Nanobody design against a Beijerinckia response regulator

The target is a response regulator transcription factor from Beijerinckia sp. L45, or possibly one domain of it.

Target sequence: MVSVVLVEDDKAVREALRFSLAIEGFDILAYDSAEAFLRDDHALLSQCLVVDQQMPGMTGIDLVAALRKRECLIPSILITTWPRQALRMRAFQAGCRAILEKPLKGNVLSDCIHAAIREARSRPA

Starting nanobody, numbered sequentially along the chain: QVQLQESGGGLVQAGGSLRLSCAASGSTSSIPEPGWYRQAPGKLRELVAAIEEDGDPEYADSVKGRFTISRDNAKNTVYLQMNSLKAEDTAVYYCNAQIKYGGVWLAYWGQGTQVTVSS

Modelled complex:
């Protein structure tokens, strides 16, 4: 069973993504803020993070940067609209593995989660 | 899949110069949206230079006027010319490429090349 953290402040989007990912066989831990996720030590053991960029308080990029400062290397996927180059550079510098542009199409999120976990397992460091 | 290979690092005295190269393989035509990043011990990885979507270069303030990013699409290679090197430029330098596949942006990184600037 593949465990995934989902951080998304919009309730409708969060529930739709949780439902979609659960149908695809993922074990989902969902949070309505980056701060709520960071308070849950057990969630930090999950195999992949999916986080929305646009959130009150800590943004998705802020969350990934905070995780890397804590030496948490959880594979991290950023979801956002209109990922212009400046945003993408900040995301990848912070440690995001991938950026998905909204609206999400087909199985792109599921495939990206599996690829990110597979790549993390085969990295020497 | 894209693989990136850095070269050109080494030991150099302050005030000296080095030229880093990043060769891509597995790509179709060029290194899309290339960049150079660096990471010093105990510090977070930081942007050094990148070529923007419109072809214009972007530089970190700390390297402006000293470093130049360039590319040779025929060789599928990106360069970082580093002049007037300072001790604070000591770091592992990483090449980066950003590629979009079907709604997904991915970053590819090389393994890094060490640059050490001595006094």
């Amino acid at each position: 069973m593949v465990s995934v953290v989902l951080v998304e402040d919009d309730k409708a989007v969060r529930e739709a993504l949780r439902f979609s990912l659960a149908i695809e066989g993922f074990d989902i831990l969902a949070y309505d803020s980056a701060e709520a996720f960071l308070r849950d030590d057990h969630a930090l053991l999950s195999q992949c993070l999916v986080v929305d960029q646009q959130m009150p308080g800590m943004t998705g990029i802020d969350l990934v940067a905070a995780l890397r400062k804590r030496e948490c290397l959880i594979p991290s996927i950023l979801i956002t609209t209109w990922p212009r180059q400046a945003l993408r550079m900040r995301a990848f510098q912070a440690g995001c593995r991938a950026i998905l542009e909204k609206p999400l199409k087909g199985n792109v999120l599921s495939d990206c989660i599996h690829a990110a976990i597979r790549e993390a397992r085969s990295r020497p460091a | 899949q894209v693989q990136l290979q850095e070269s050109g690092g080494g030991l150099v005295q302050a005030g000296g110069s080095l030229r880093l190269s990043c060769a891509a393989s597995g790509s179709t035509s060029s290194i899309p949206e290339p960049g150079w990043y660096r990471q010093a011990p105990g510090k977070l990885r930081e942007l050094v230079a990148a070529i923007e979507e419109d072809g214009d270069p972007e530089y970190a303030d700390s390297v402006k006027g000293r470093f130049t990013i360039s590319r040779d699409n025929a060789k599928n290679t990106v360069y970082l010319q580093m002049n007037s090197l300072k001790a604070e430029d000591t770091a592992v330098y990483y090449c980066n490429a950003q590629i979009k596949y079907g709604g997904v942006w991915l970053a590819y990184w090389g393994q890094g090349t060490q640059v050490t600037v001595s006094s």

All structures and binding outcomes here are computational predictions, and none comes from an experiment.

The first variant mutates the binder's Glu33 to Thr, Val104 to Lys and Leu106 to Phe. Against the starting design, the first incumbent, predicted binding is far worse. Originally, Glu33 in CDR1 forms a salt bridge with target Arg88, while Val104 and Leu106 in CDR3 rest on target Leu100 and Ala98. The variant has no reliable modelled pose, so the damage cannot be traced to one mutation.

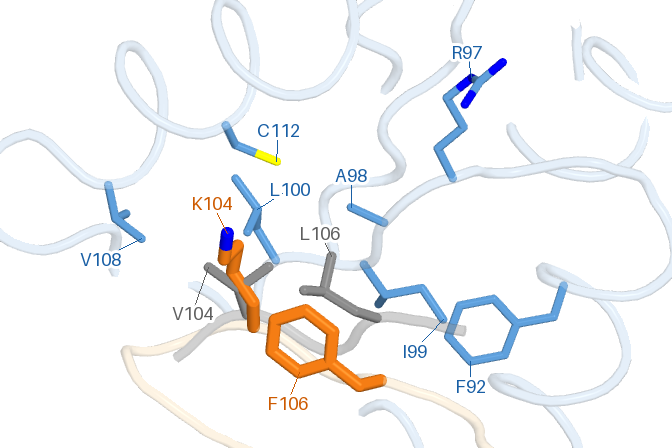
Binder Val104 to Lys and Leu106 to Phe, with old side chains gray, new ones orange and target residues, including Ala98 and Leu100, blue. Only one of the repeated predictions is pictured each time, with dashes for its possible hydrogen bonds; a bond that most other predictions lack is treated as absent in the text.

The next variant combines Leu106 to Phe with Ala107 to Val, and the predicted effect on binding is negative. Phe106 extends its packing from target Ala98 to Arg97. Val107 keeps the contact with target Phe92 and adds a backbone hydrogen bond to Arg97. However, the binder's framework Trp109 loses Phe92, which may outweigh these additions.

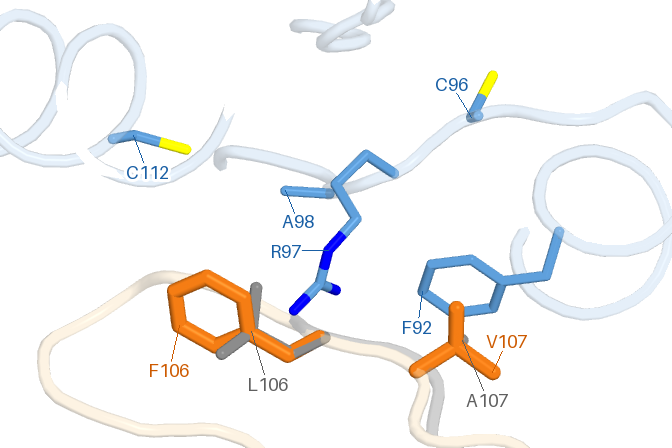
Binder Leu106 to Phe and Ala107 to Val, with target Phe92, Arg97 and Ala98.

With Glu53 to Lys and Ala107 to Leu, modelled binding appears essentially unaffected, and the incumbent stays. In CDR2, Glu53 has a salt bridge to target Arg88 and a backbone hydrogen bond to Gln85, and Lys53 keeps neither. Leu107 reaches target Met89 as well as Phe92, and several framework contacts rearrange. New hydrophobic packing may offset the lost polar contacts.

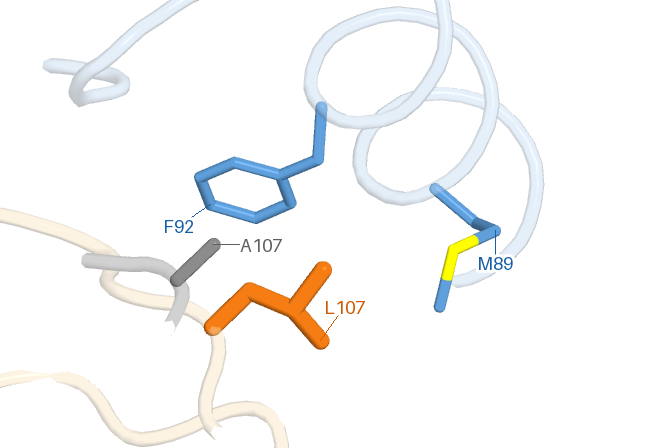
Binder Ala107 to Leu, with target Met89 and Phe92.

Under Glu33 to Asn and Ala107 to Lys, interaction with the target is expected to be strongly disfavoured. No dependable pose emerges. Asn33 removes an acidic partner of target Arg88, and Lys107 puts a charge where alanine meets target Phe92. Either could be costly.

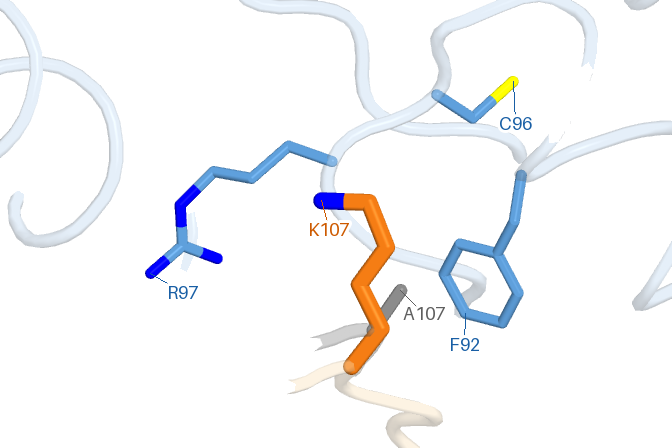
Binder Ala107 to Lys, with target Phe92, Cys96 and Arg97.

For Gly103 to Arg with Trp105 to Tyr, both in CDR3, the prediction is better binding, and this variant becomes the incumbent. Both positions keep their backbone-to-backbone hydrogen bonds, to Glu101 and Ile99 of a target strand. Arg103 adds packing on target Pro103 and a hydrogen bond to the backbone of Lys102, although it lies near the like charge of target Lys105. Tyr105 retains tryptophan's contacts with target Pro83 and Arg88 and also packs against Phe92 and Ile99. The smaller ring may fit this site better, but the two contributions are not separated.

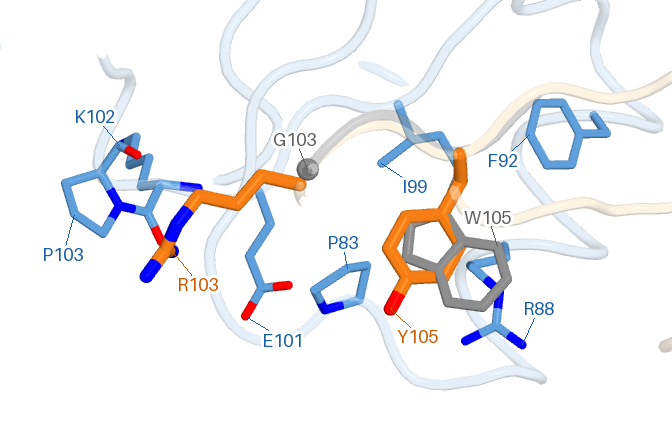
Binder Trp105 to Tyr and Gly103 to Arg, with target Pro83, Arg88, Phe92, Ile99, Glu101 and Pro103.

Glu53 to Ser together with Tyr105 to Gln has a negative effect on computed binding. Ser53 keeps the backbone bond to target Gln85 but gives up the Arg88 salt bridge. Gln105 contacts and hydrogen-bonds to Arg88, yet loses packing on target Pro83, Phe92 and Ile99. A flexible amide is probably a poor substitute for a ring among these nonpolar groups.

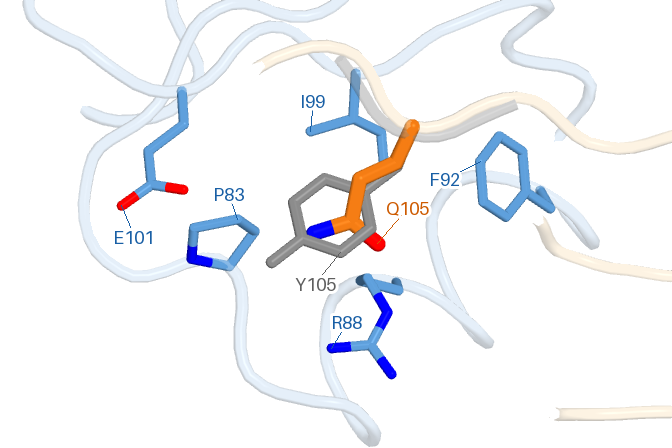
Binder Tyr105 to Gln, with target Pro83, Arg88, Phe92 and Ile99.

In the presence of Leu106 to Ile and Ala107 to Tyr, predicted binding is greatly diminished. In the incumbent, Leu106 lies on target Ala98, and Ala107 touches Phe92 while its backbone bonds to Arg97. The variant cannot be placed with confidence. A large ring at 107 might crowd this close approach, though the branching of Ile106 could also matter.

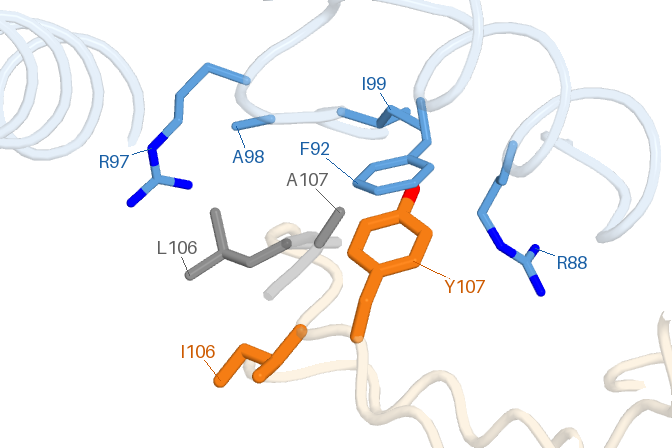
Binder Ala107 to Tyr and Leu106 to Ile, with target Phe92, Arg97 and Ala98.

With Gln98 to Glu and Ala107 to Gly in the binder's CDR3, the modelled interaction is favoured, and both mutations are carried forward. Glu98 turns a hydrogen bond with target Arg88 into a salt bridge, packs against that arginine and stays on Phe92. Gly107 gives up its Phe92 contact but keeps the backbone bond to target Arg97. The new charge pair is a plausible source of the gain, and glycine may also ease the backbone's fit.

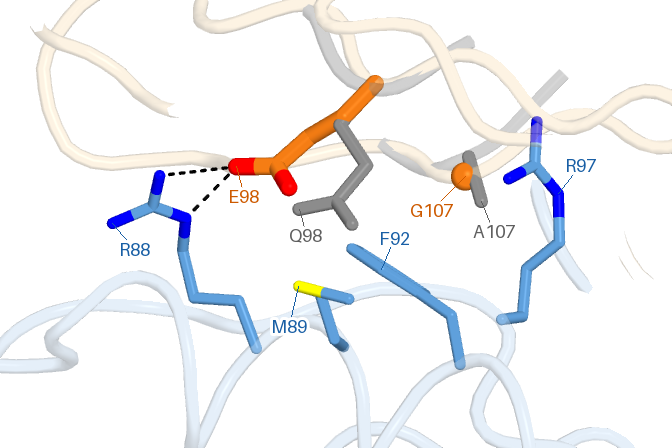
Binder Gln98 to Glu and Ala107 to Gly, with target Arg88, Phe92 and Arg97.

Mutating the binder's Tyr105 to Phe and Tyr108 to His gives far worse predicted binding than the incumbent. Phe105 keeps the backbone pairing and most of the packing, losing only target Phe92. Position 108 trades a marginal contact with target Arg97 for an equally faint one with Glu119. These small differences do not explain so large a drop.

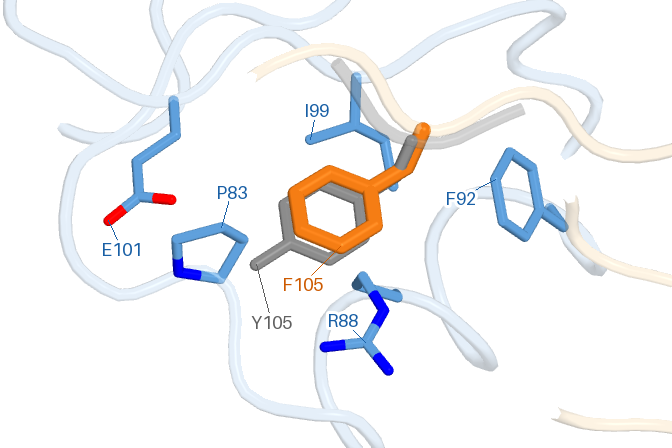
Binder Tyr105 to Phe, with target Pro83, Arg88, Phe92 and Ile99.

The computed effect of Val104 to Thr with Tyr105 to Asn is strongly negative. Thr104 stays on target Cys112 but leaves Leu100. Asn105 loses all of tyrosine's packing and the backbone bond to target Ile99, and only grazes Ala98. The binder's Arg103 also loses a salt bridge to target Glu101. Two small polar residues seem unable to hold CDR3 in its place on this nonpolar surface.

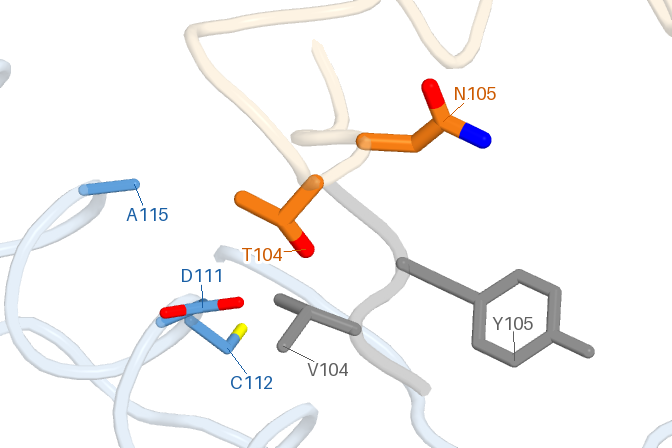
Binder Tyr105 to Asn and Val104 to Thr, with the old binder laid onto the new pose and target Asp111, Cys112 and Ala115.

With Val104 to Tyr and Gly107 to Trp, binding appears much diminished in the prediction, which settles on no trustworthy pose. The incumbent's Val104 fits against target Leu100 and Cys112, and Gly107 bonds through its backbone to Arg97. Large rings at these positions may keep CDR3 from lying along the target strand.

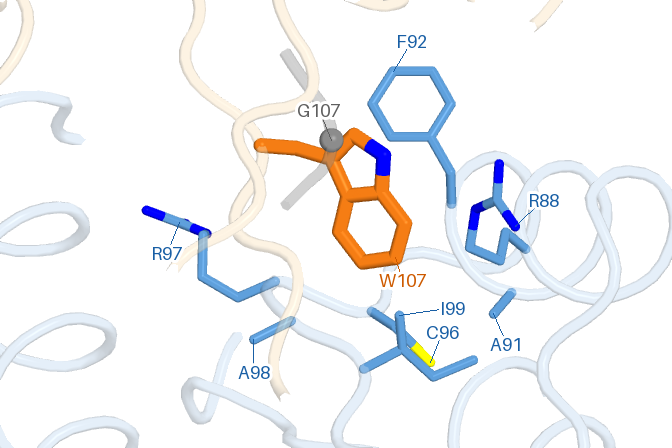
Binder Gly107 to Trp, with target Arg88, Phe92, Arg97 and Ile99.

Under Tyr105 to Leu and Leu106 to Ile, the interaction is predicted to be heavily disfavoured. Leu105 keeps target Pro83, Arg88 and Ile99 but not Phe92, and Ile106 keeps target Ala98 but not Arg97. Elsewhere, binder Glu53 loses its bond to target Gln85, Arg103 its salt bridge to Glu101, and Val104 its contact with Cys112. The spread of losses suggests that shape matters here as well as hydrophobicity.

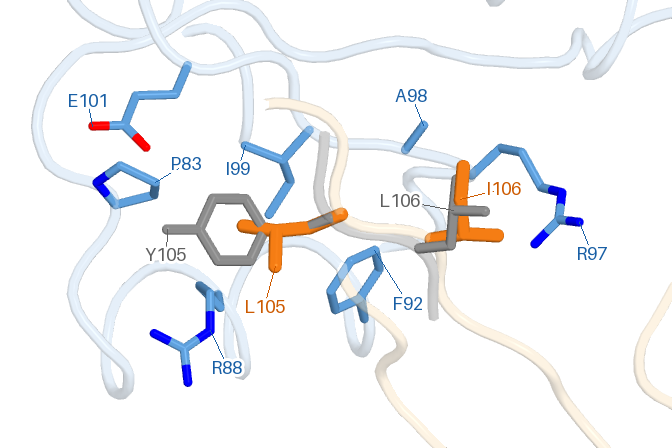
Binder Tyr105 to Leu and Leu106 to Ile, with target Pro83, Phe92, Arg97, Ala98 and Ile99.

For Ala50 to Pro in CDR2 with Arg103 to Leu, the computed result is far worse binding. Pro50 loses a slight contact with target Met89. Leu103 keeps its backbone bond and packing with target Glu101 but drops the salt bridge and the contacts with Lys102 and Pro103. Proline could also distort the binder's own strand, so the loss need not come from the arginine.

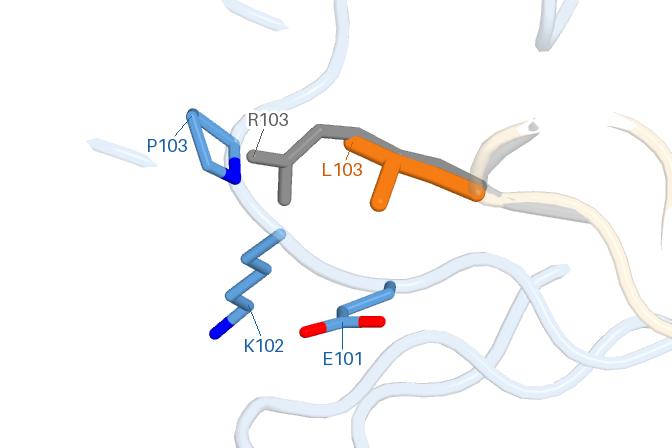
Binder Arg103 to Leu, with target Glu101, Lys102 and Pro103.

Glu33 to Leu with Ile51 to Phe has a positive effect on predicted binding, making this the incumbent. Leu33 surrenders the salt bridge to target Arg88 and only brushes that residue and Gln85. Phe51 in CDR2 keeps the backbone bond to Gln85, and binder Trp109 gains packing on target Phe92. The contacts do not clearly explain the gain. With the binder's Glu53 and Glu98 both available to Arg88, a third acid may be unnecessary.

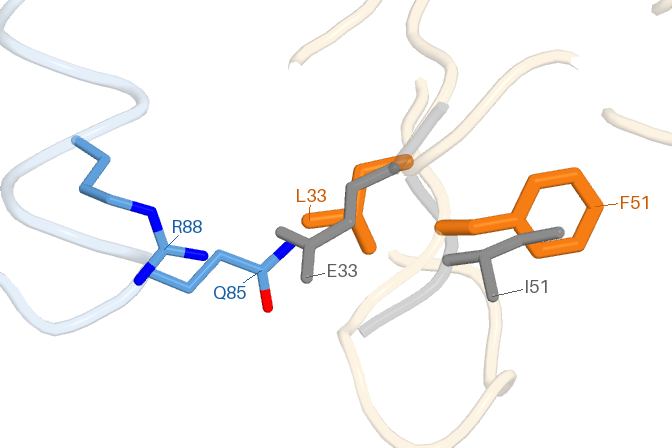
Binder Glu33 to Leu and Ile51 to Phe, with target Gln85 and Arg88.

In the presence of the binder's Glu52 to Asp and Lys100 to Arg, computed binding appears about the same, and neither mutation is kept. Position 52 in CDR2 skims target Gln85 with either acid. Arg100 makes a salt bridge to target Glu101, where the incumbent's lysine has no steady contact, and binder Tyr105 adds a hydrogen bond to the same glutamate. Such polar contacts may do little more than replace those with water.

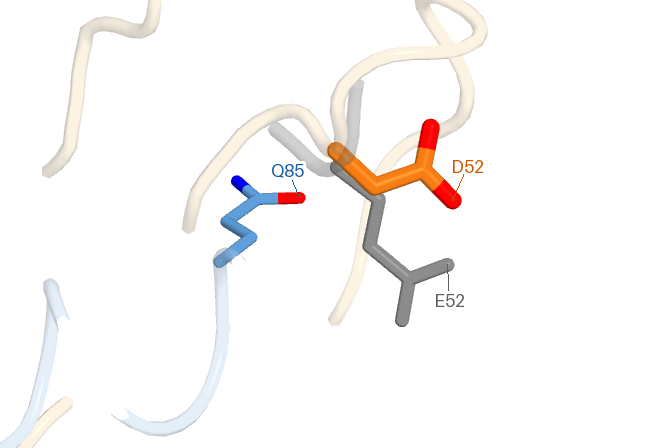
Binder Glu52 to Asp, with target Gln85.

With Pro32 to Ile, Pro34 to Met and Glu52 to Asp, interaction is expected to be favoured, and all three mutations enter the incumbent. Neither CDR1 proline has a lasting target contact. Ile32 lightly touches target Arg88, Met34 makes no steady contact, and Asp52 stays at the edge of Gln85. Binder Tyr105 regains packing on target Phe92. The benefit may be indirect, perhaps from a CDR1 backbone freed of two prolines.

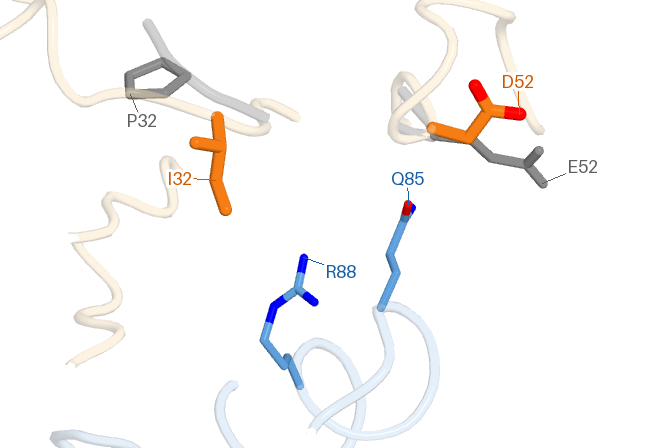
Binder Glu52 to Asp and Pro32 to Ile, with target Gln85 and Arg88.

Mutating the binder's Glu98 to Lys and Tyr105 to Pro gives far worse predicted binding, with no credible pose. Lysine would put a positive charge where glutamate pairs with target Arg88. Proline lacks both the aromatic ring and the backbone NH available for pairing with target Ile99. Either mutation could undo the interface.

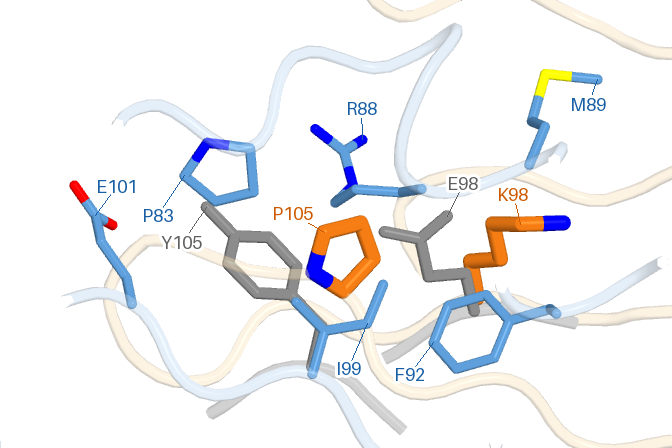
Binder Tyr105 to Pro and Glu98 to Lys, with the variant laid onto the earlier design's pose and target Arg88, Phe92 and Ile99.

The modelled effect of the binder's Tyr101 to Arg and Arg103 to Ser is roughly neutral, so the incumbent remains. Position 101 in CDR3 has no persistent contact with either side chain. Ser103 sheds all of arginine's side-chain contacts and keeps only the backbone bond to target Glu101. This suggests that the backbone matters most at 103, unless binder Arg101 compensates indirectly.

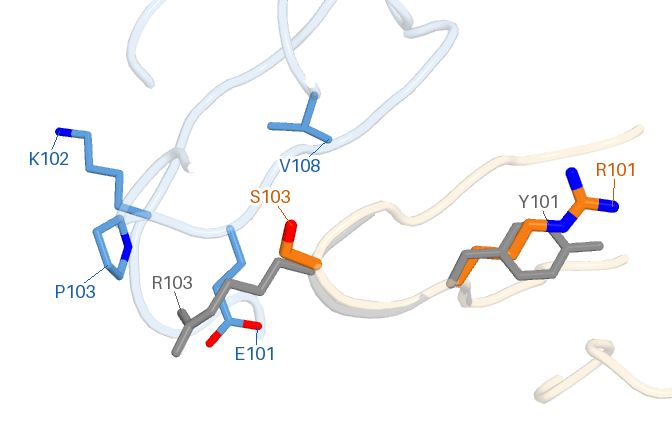
Binder Arg103 to Ser and Tyr101 to Arg, with target Glu101, Lys102 and Pro103.

The best design overall carries Ile32, Leu33, Met34, Phe51, Asp52, Glu98, Arg103, Tyr105 and Gly107. It is predicted to bind far better than the starting nanobody, and its interface is modelled with confidence.

Final sequence: QVQLQESGGGLVQAGGSLRLSCAASGSTSSIILMGWYRQAPGKLRELVAAFDEDGDPEYADSVKGRFTISRDNAKNTVYLQMNSLKAEDTAVYYCNAEIKYGRVYLGYWGQGTQVTVSS

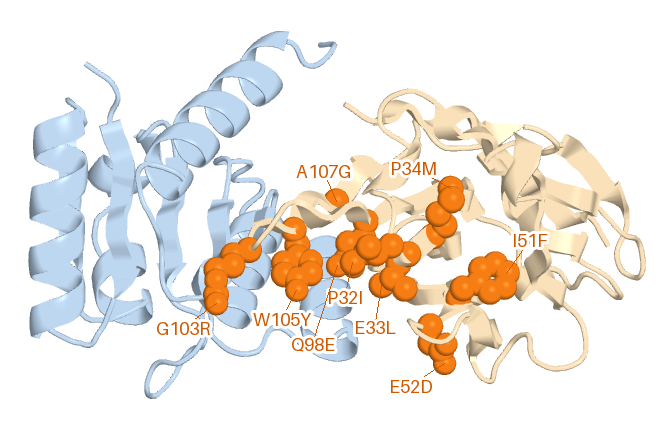
The final complex, with the target pale blue, the binder pale orange and side chains that differ from the start as orange spheres.

For this target, the predictions favour a CDR3 that lies along the exposed strand, with backbone bonds from binder positions 103, 105 and 107 to target Glu101, Ile99 and Arg97. Tyrosine is preferred at 105, among target Pro83, Arg88, Phe92 and Ile99. It is flanked by Val104 on target Leu100 and Cys112 and by Leu106 on Ala98. Position 107 does well as glycine and can accept leucine, while 103 accepts arginine or serine. On the neighbouring helix, target Arg88 is well served by glutamates at binder positions 98 and 53, although 53 appears less essential, and 33 can then be nonpolar. The framework's Tyr37, Leu47 and Trp109 cover target Gln93, Met89 and Phe92.

Because mutations come in combinations, the warnings are inferences. The predictions argue against giving up Tyr105, even for another hydrophobic residue, and against polar or bulky residues at 104, Ile or Phe at 106, and lysine or large rings at 107. They also disfavour a positive charge at 98 and proline at 50, and show little benefit from extra polar contacts to target Glu101.